Client: The target is an acyl carrier protein from Actinomycetes, and the binder is an antibody Fv. What is the site like?

Consultant: It is a patch of loops and adjoining helices, rich in acidic side chains, with a histidine and some arginines and threonines among them.

Client: Here are the sequences.

Target: MNAIEDRLAHLLTTRFGLTTGDLHRDATFADLEIDSISLVELAVISESEFGVALGEDEFTKDHTLRTAAELLAGKGARV

Starting design: VH: EVQLQESGAELMKPGASVKISCKATGYTSTDYEMEWIKQRPGHSLEWIGEINTEDGDTYYNEKVKGKVTFTADASSNTAYMQLSSLTSEDSAVYYCARIVDGNFYWGQGTTLTVSS VL: DIELTQSPATLSVTPGDSVSLSCRASQSVSKVLHWYQQKSHESPRLLIKYRSKLVSGIPSRFSGSGSGTDFTLSINSVETEDFGVYFCQQDQGEVWTFGGGTKLDIK

In silico complex, binder last:
Amino acid sequence: MNAIEDRLAHLLTTRFGLTTGDLHRDATFADLEIDSISLVELAVISESEFGVALGEDEFTKDHTLRTAAELLAGKGARV
Amino acid sequence: EVQLQESGAELMKPGASVKISCKATGYTSTDYEMEWIKQRPGHSLEWIGEINTEDGDTYYNEKVKGKVTFTADASSNTAYMQLSSLTSEDSAVYYCARIVDGNFYWGQGTTLTVSS
Amino acid sequence: DIELTQSPATLSVTPGDSVSLSCRASQSVSKVLHWYQQKSHESPRLLIKYRSKLVSGIPSRFSGSGSGTDFTLSINSVETEDFGVYFCQQDQGEVWTFGGGTKLDIK
């Protein structure tokens, strides 16, 4: 996993109650059973953590850690 | 549609080397791992390792160290697996596989026969 | 490496029977356990991902359950096209491992 993916995984484990063993970089957020309220919260937290402009609806259930990290990198995120 | 297309069947002699290819089509990103899997006749599947086609990073199953070398061509989204010093135990079907955005894709398999 | 042990090795049934196939991991793989069907001379076909998520296009008679070390693939009312070999696979972390398979035969 890259550094942005690692940071997102850390947020999911520390703020959203997932365990490290449940995470896989290519599982969708739907596969991880992350609900839509949690995705909105993740987007809000990620905007602050990565210093990027991120709409509350930009993370979807079809995203993975990999594709969510790509979205953040495309918006200029750095670790 | 994402597709993984493997190279054709190979008939080889012991001691030779062979190179099997797996080309990915139907999407543009090369920053995904290509997995390689071996299946001997009548046996289960055995993971050989992986290569990231963007940066060429590899991870090998410890059981195949020295037998297998992975390479990749990012411009064609193609992964390669080279097997060296072939023996009859290398006779198998070899699959490539990749997970793209939560979907699992498998190549059609490449049959390798090592016979004297 | 995480070992996956499948049982039974072979299961003979009549179309219409319901069956359960077992996969046991040597240590916890949490939810990261997938099920495949393989027919003779074909690539593996993914049926169930992440323990219980039915793959698009797979009939609803297939279902998966379990967690940690003990997992089950269930087939309600087996059809003739269901005969073949079933594998479990885990990829928690970087290493993939596969079970030894369960052959589903017609009685």
């Amino acid at each position: 996993m890259n550094a942005i993916e690692d940071r997102l995984a850390h947020l999911l484990t520390t703020r959203f109650g997932l365990t490290t063993g449940d995470l896989h970089r290519d599982a969708t957020f739907a596969d991880l059973e992350i609900d839509s309220i949690s995705l909105v919260e993740l987007a809000v937290i990620s905007e602050s953590e990565f210093g990027v402009a991120l709409g509350e609806d930009e993370f979807t259930k079809d995203h993975t850690l990999r594709t969510a990290a790509e979205l953040l990198a495309g918006k200029g995120a750095r670790v | 549609e994402v597709q993984l297309q493997e190279s054709g069947a190979e008939l080889m002699k012991p001691g030779a080397s062979v190179k099997i290819s797996c080309k990915a089509t139907g999407y543009t990103s090369t920053d995904y791992e290509m997995e390689w899997i071996k299946q001997r006749p009548g046996h289960s599947l055995e993971w050989i390792g992986e290569i990231n086609t963007e940066d060429g990073d590899t991870y090998y199953n410890e059981k195949v160290k020295g037998k297998v070398t992975f390479t990749a061509d990012a411009s064609s989204n193609t992964a390669y697996m080279q097997l060296s010093s072939l023996t009859s135990e290398d006779s198998a079907v070899y699959y490539c596989a990749r997970i793209v955005d939560g979907n699992f894709y498998w190549g059609q398999g490449t049959t390798l026969t090592v016979s004297s | 490496d995480i070992e996956l042990t499948q049982s039974p090795a072979t299961l003979s049934v009549t179309p219409g029977d319901s069956v359960s196939l077992s996969c046991r991991a040597s240590q916890s793989v949490s939810k990261v356990l997938h099920w495949y069907q393989q027919k003779s001379h074909e690539s593996p076909r993914l049926l169930i991902k992440y323990r219980s998520k039915l793959v698009s296009g797979i009939p609803s008679r297939f279902s998966g359950s379990g967690s940690g070390t003990d997992f089950t693939l269930s087939i309600n009312s087996v059809e003739t096209e269901d005969f073949g070999v079933y594998f479990c696979q885990q990829d928690q972390g970087e290493v993939w491992t596969f079970g030894g398979g369960t052959k589903l035969d017609i009685k």

How do they fit together?

Consultant: The structures and binding effects I describe are all predicted by a model, and none is an experimental result. Numbering runs sequentially along each chain, without an antibody scheme.

Heavy-chain E33 forms salt bridges with target R25 and R66, while heavy-chain I99 and G102 meet target D26. Light-chain K31, K49, R51 and K53 face the acidic pair of target D31 and E33.

Client: What does the first trial, light-chain Q92→L in CDR-L3, do?

Consultant: The modelled interaction gets weaker. Glutamine hydrogen-bonds to the backbone of target G21, whereas leucine has no polar group to offer and only grazes target H24. Light-chain S30 picks up a bond to that same backbone, apparently without making up the loss. The starting design remains the parent, the best design so far, on which the next trial builds.

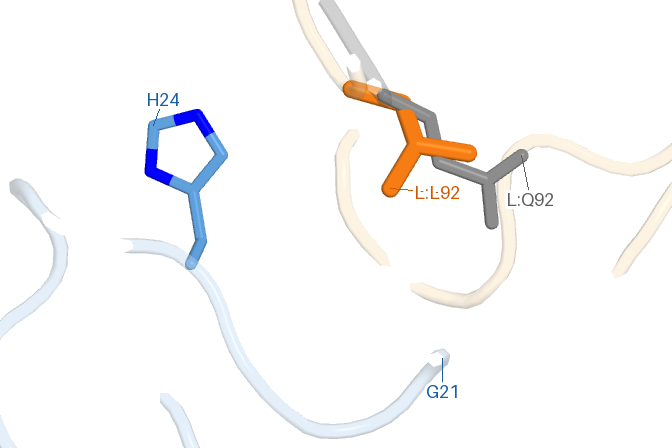
Light-chain Q92→L near target G21 and H24, with the old side chain gray, the new one orange and target residues blue. Dashes in these pictures mark polar contacts in a single prediction; only those that persist from model to model count as bonds in the text.

Client: And light-chain K31→R in CDR-L1?

Consultant: This makes the modelled interaction stronger. Lysine forms a salt bridge with target E33. Arginine instead lies against target D22, pairs with its charge and hydrogen-bonds to the backbone of target L32. Its broad guanidinium group probably helps by linking an acid and a backbone at once. This variant becomes the parent.

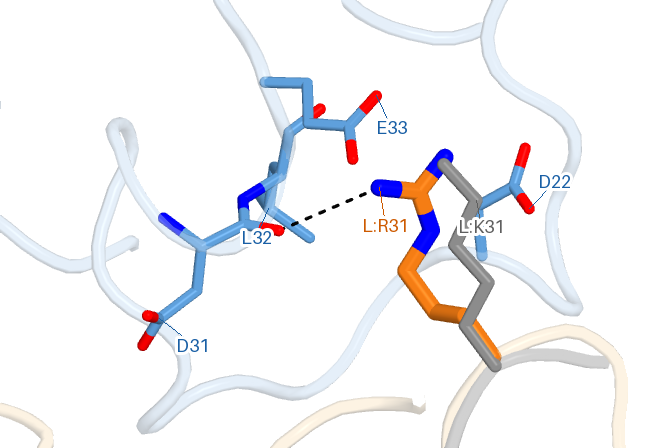
Light-chain K31→R with target D22, D31, L32 and E33.

Client: What about heavy-chain D101→G together with light-chain V32→D?

Consultant: The modelled interaction becomes much weaker, and no reliable pose emerges. In the parent, heavy-chain D101 in CDR-H3 only brushes target D26, T28, T64 and T67, and light-chain V32 in CDR-L1 brushes target G21 and H24. Glycine may loosen the loop, or a new acid may be unwelcome near an acidic surface, but the trial cannot separate these possibilities. Neither mutation is kept.

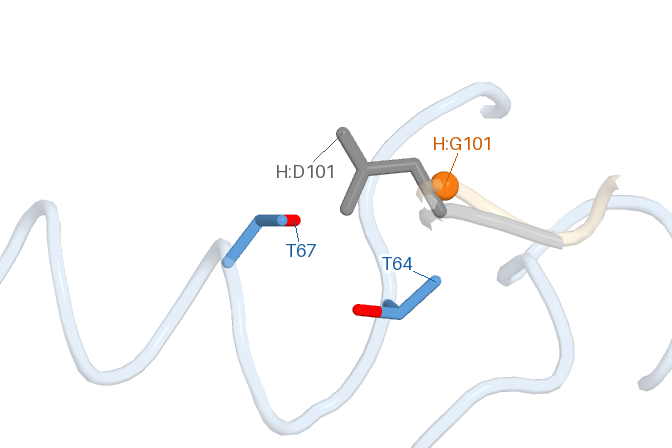
Heavy-chain D101→G with target T64 and T67.

Client: How does heavy-chain V100→E with light-chain D91→L fare?

Consultant: That pair gives a weaker modelled interaction, so the parent stays. Light-chain D91 in CDR-L3 hydrogen-bonds to target H24, and leucine can only rest against it. Heavy-chain V100 in CDR-H3 has no consistent contact, and glutamate scarcely reaches target D26.

Elsewhere, heavy-chain D31 gains a salt bridge with target R25, but heavy-chain Y32 and E33 lose their packing and salt bridge with target R66. Light-chain Q92 also loses its bond to target G21. Either mutation could drive this rearrangement.

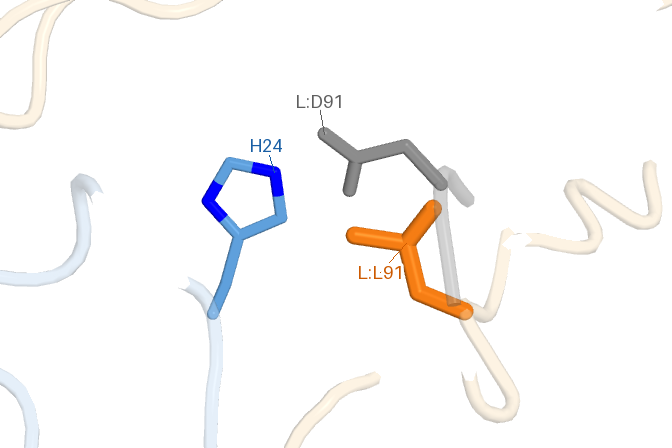
Light-chain D91→L with target H24.

Client: What happens with light-chain S30→T and R51→T?

Consultant: A far weaker modelled interaction results, and both are dropped. In the parent, light-chain S30 in CDR-L1 sits against target G21 and hydrogen-bonds to target D22, while light-chain R51 in CDR-L2 just touches target E33. Threonine's extra methyl might crowd the first position, and losing arginine removes positive charge near an acid. Without a dependable pose, both ideas are conjecture.

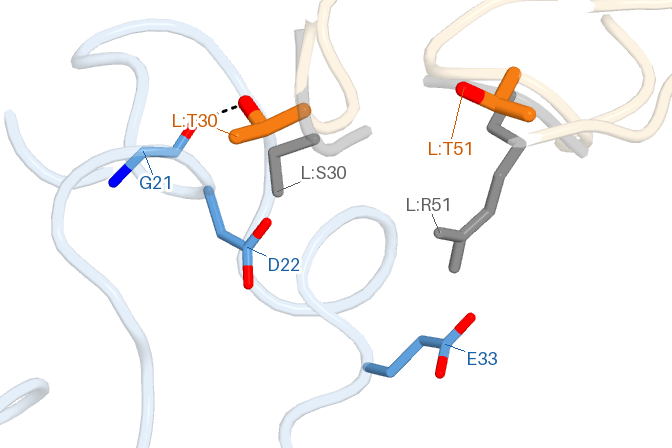
Light-chain S30→T and R51→T with target G21, D22 and E33.

Client: And heavy-chain D101→L with light-chain S30→Q?

Consultant: Again the modelled interaction is much weaker, with no settled placement on the target. Glutamine may be too long for the spot serine occupies beside target G21 and D22. Leucine, meanwhile, puts a hydrophobic group where aspartate skims a polar surface. Either could be responsible, and the parent is unchanged.

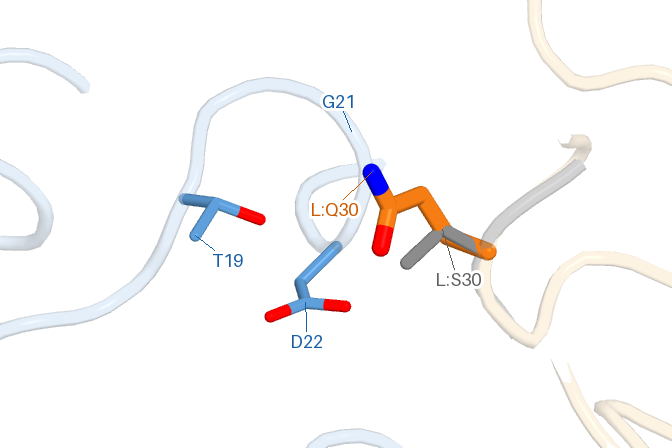
Light-chain S30→Q with target T19, G21 and D22.

Client: What comes of heavy-chain Y32→K and D101→E?

Consultant: They leave the modelled interaction far weaker and are not carried forward. Heavy-chain Y32 in CDR-H1 lies against target R66, so lysine would replace an aromatic partner with a like charge. Glutamate preserves the charge of heavy-chain D101 but lengthens its reach. The pose is too uncertain to show what either new side chain does.

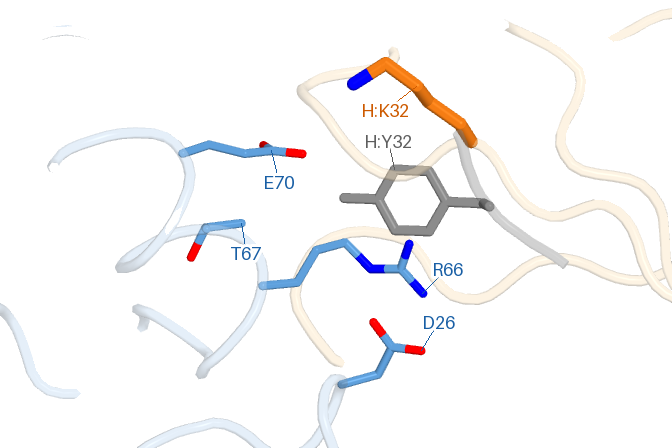
Heavy-chain Y32→K with target D26, R66, T67 and E70.

Client: How about heavy-chain Y32→W with light-chain R31→Y?

Consultant: The modelled interaction weakens sharply, and the complex has no trustworthy arrangement. Tyrosine cannot reproduce the salt bridge from light-chain R31 to target D22, and tryptophan may be too bulky beside target R66. Their separate effects are unknown, and the parent stands.

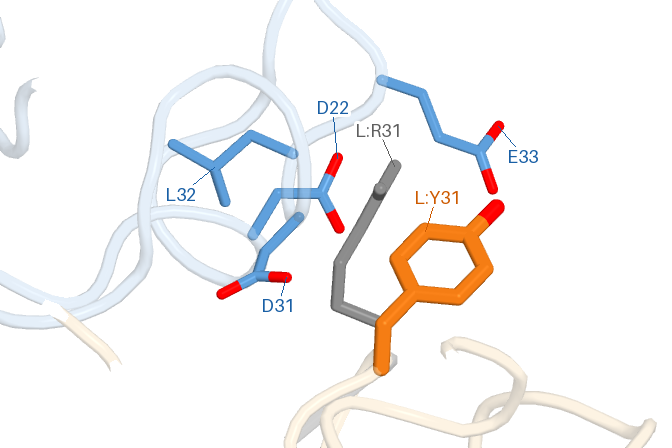
Light-chain R31→Y with target D22, D31, L32 and E33.

Client: What do light-chain V32→I and K53→R do?

Consultant: Together they make the modelled interaction stronger. The slightly larger isoleucine settles against target H24, which valine only grazes. In CDR-L2, lysine touches target D31 and forms a salt bridge with target E33. Arginine moves that bridge to target D31 and also lies against target A30, hydrogen-bonding to its backbone.

Light-chain R31 loses its salt bridge to target D22 and its bond to target L32, so the gains seem to outweigh real costs. Both mutations enter the parent, though neither can take sole credit.

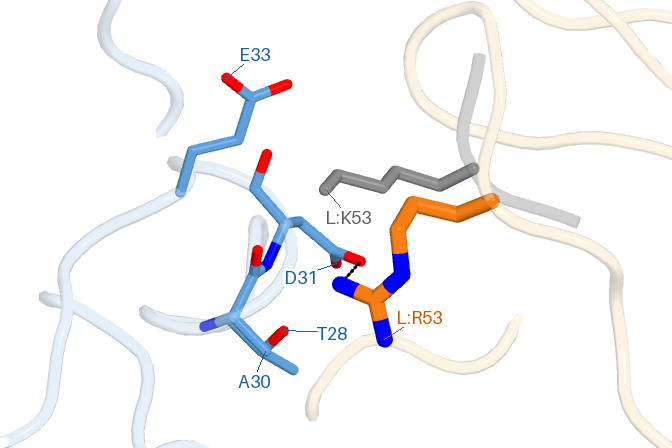
Light-chain K53→R with target T28, A30, D31 and E33.

Client: And light-chain R53→T on its own?

Consultant: With threonine, the modelled interaction is weaker. The short, neutral side chain hardly reaches target D31, giving up that salt bridge and the bond to target A30. Light-chain R31 regains its bond to target L32, but the result suggests that length and positive charge matter at light-chain position 53. Arginine stays.

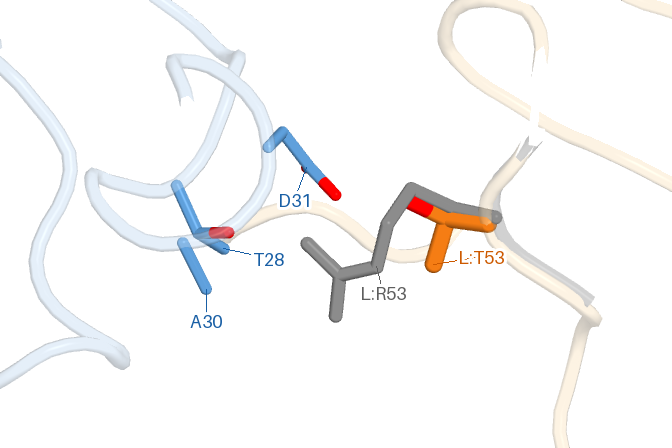
Light-chain R53→T with target T28, A30 and D31.

Client: What follows from heavy-chain D101→Q with light-chain K49→N?

Consultant: The modelled interaction gets much weaker, with no credible pose, and the pair is discarded. Light-chain K49 is a framework residue, yet it rests against target D31 and forms a salt bridge that neutral asparagine cannot make. Heavy-chain D101 may also matter, although its faint contacts with target T28, T64 and T67 do not explain why.

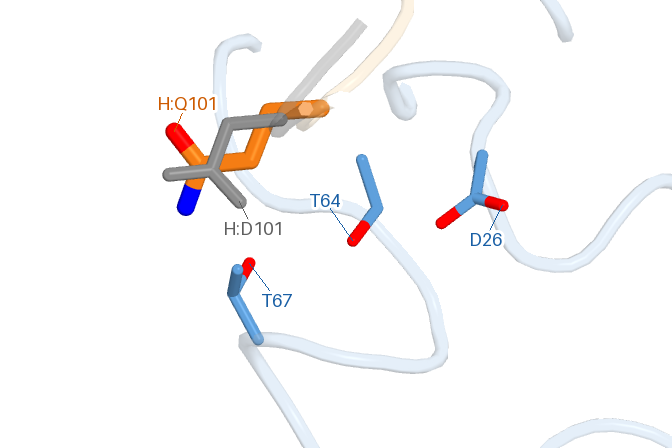
Heavy-chain D101→Q laid onto the parent's pose, with target D26, T64 and T67.

Client: What about light-chain K49→R alone?

Consultant: Here too the modelled interaction is far weaker. Arginine keeps the salt bridge with target D31 but loses lysine's packing against it, while light-chain R31 and Y50 gain hydrogen bonds. These contacts do not account for so large a drop. Charge alone appears insufficient here, and the parent keeps lysine.

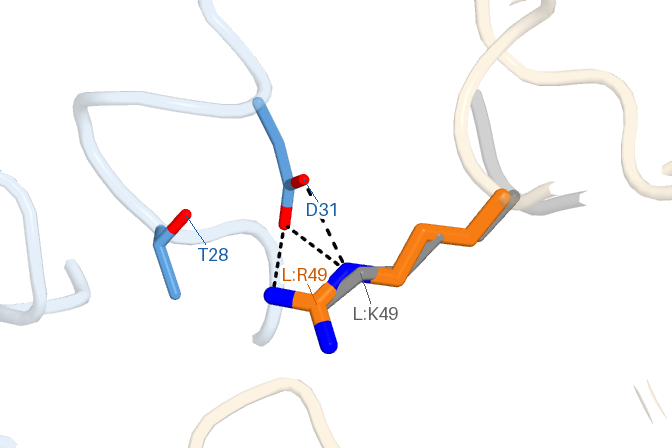
Light-chain K49→R with target T28 and D31.

Client: How does light-chain Y50→L in CDR-L2 turn out?

Consultant: It produces a much weaker modelled interaction and is not kept. Tyrosine spans target A27 and D31, whereas leucine covers only the latter. Nearby, light-chain K49 and R53 lose packing, and light-chain R51 loses a salt bridge with target E33. The flat ring plausibly supports its neighbours as well as making its own contacts.

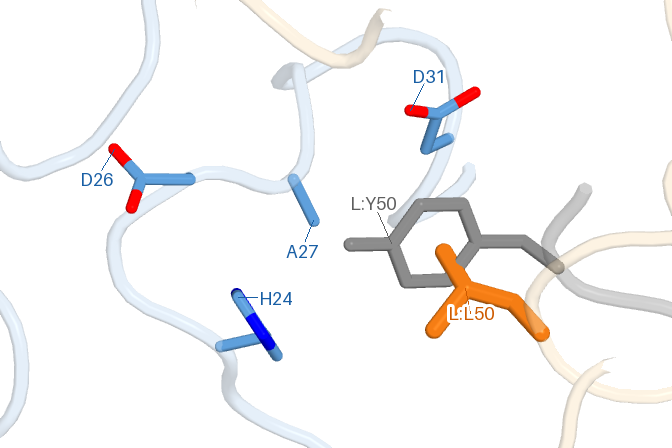
Light-chain Y50→L with target H24, D26, A27 and D31.

Client: And heavy-chain G102→N in CDR-H3?

Consultant: The modelled interaction weakens greatly, leaving no well-defined pose. Glycine makes a backbone-to-backbone hydrogen bond with target D26. Adding a side chain probably obstructs that close approach or changes the loop's shape, so glycine stays.

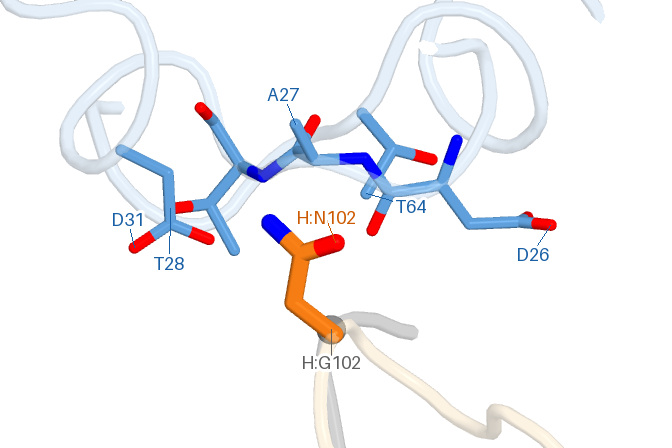
Heavy-chain G102→N laid onto the parent's pose, with target D26, A27, T28, D31 and T64.

Client: What is the result of light-chain S30→G with S52→N?

Consultant: The modelled interaction grows stronger, and both join the parent. Glycine gives up serine's hydrogen bond to target D22 and only skims the surface. In CDR-L2, asparagine just reaches target E33, where serine has no lasting contact.

The larger change is at light-chain R31. Its backbone now bonds to target D22, and its side chain bonds to the backbone of target D31 and lies against target E33. Light-chain R51 loses its salt bridge to that glutamate. Glycine may let CDR-L1 reseat itself, but the trial does not isolate its contribution.

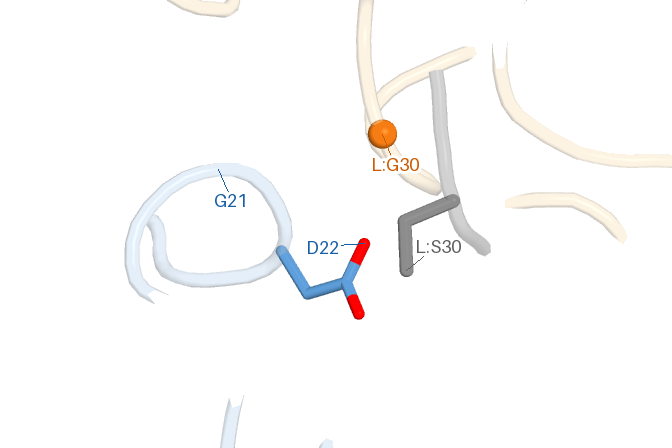
Light-chain S30→G with target G21 and D22.

Client: And light-chain G30→A?

Consultant: Alanine makes the modelled interaction weaker, so glycine is retained. The methyl adds packing against target G21, and light-chain R31 returns to its salt bridge with target D22 and its bond to target L32. However, that arginine loses its backbone bond to target D22 and its packing against target E33, and light-chain Y50 slips off target H24. Even a small side chain seems to disturb the surrounding fit.

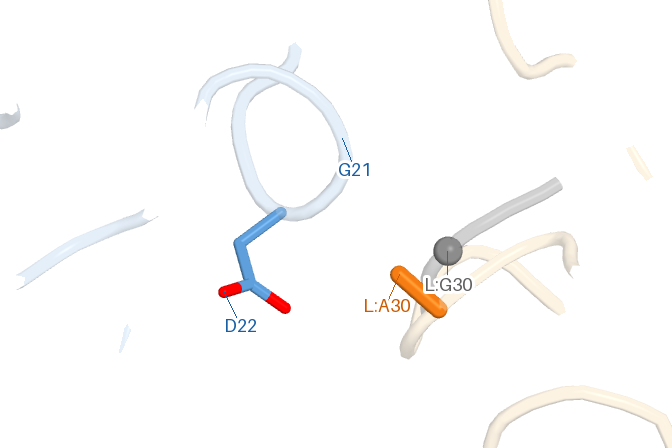
Light-chain G30→A with target G21 and D22.

Client: Which design is best overall?

Consultant: The one carrying light-chain S30→G, K31→R, V32→I, S52→N and K53→R, with the heavy chain unchanged. Its modelled interaction is far stronger than the starting design's, and its interface is predicted with confidence.

Final design: VH: EVQLQESGAELMKPGASVKISCKATGYTSTDYEMEWIKQRPGHSLEWIGEINTEDGDTYYNEKVKGKVTFTADASSNTAYMQLSSLTSEDSAVYYCARIVDGNFYWGQGTTLTVSS VL: DIELTQSPATLSVTPGDSVSLSCRASQSVGRILHWYQQKSHESPRLLIKYRNRLVSGIPSRFSGSGSGTDFTLSINSVETEDFGVYFCQQDQGEVWTFGGGTKLDIK

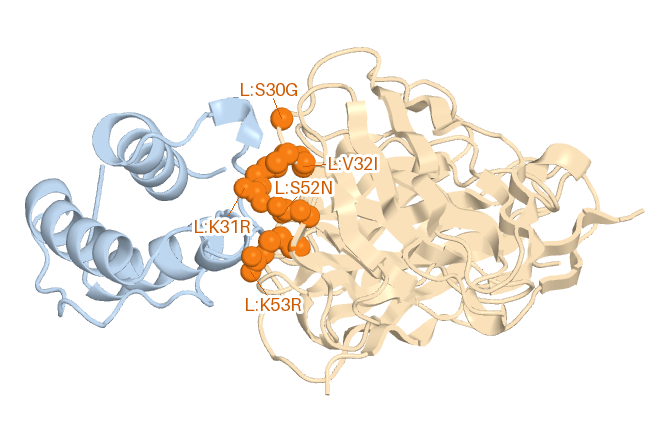
The whole final complex, with the target pale blue, the binder pale orange and side chains that differ from the start as orange spheres.

Client: So what does this target want from a binder?

Consultant: The predictions favor positive side chains of particular shapes facing target D31 and E33: arginine at light-chain 31 and 53, where it also reaches the target's backbone, but lysine at light-chain 49. They favor an aromatic ring at light-chain 50, isoleucine at light-chain 32 against target H24, and glycine at light-chain 30 and heavy-chain 102. Light-chain D91 and Q92 supply hydrogen bonds, while heavy-chain Y32 and E33 hold the target's arginines and heavy-chain I99 rests on target D26.

They argue against adding bulk at those glycines, shortening the basic side chains or replacing hydrogen-bonding groups with leucine. Keeping heavy-chain D101 also looks prudent, although the evidence there, as for heavy-chain Y32 and light-chain I32, N52 and D91, comes only from paired mutations.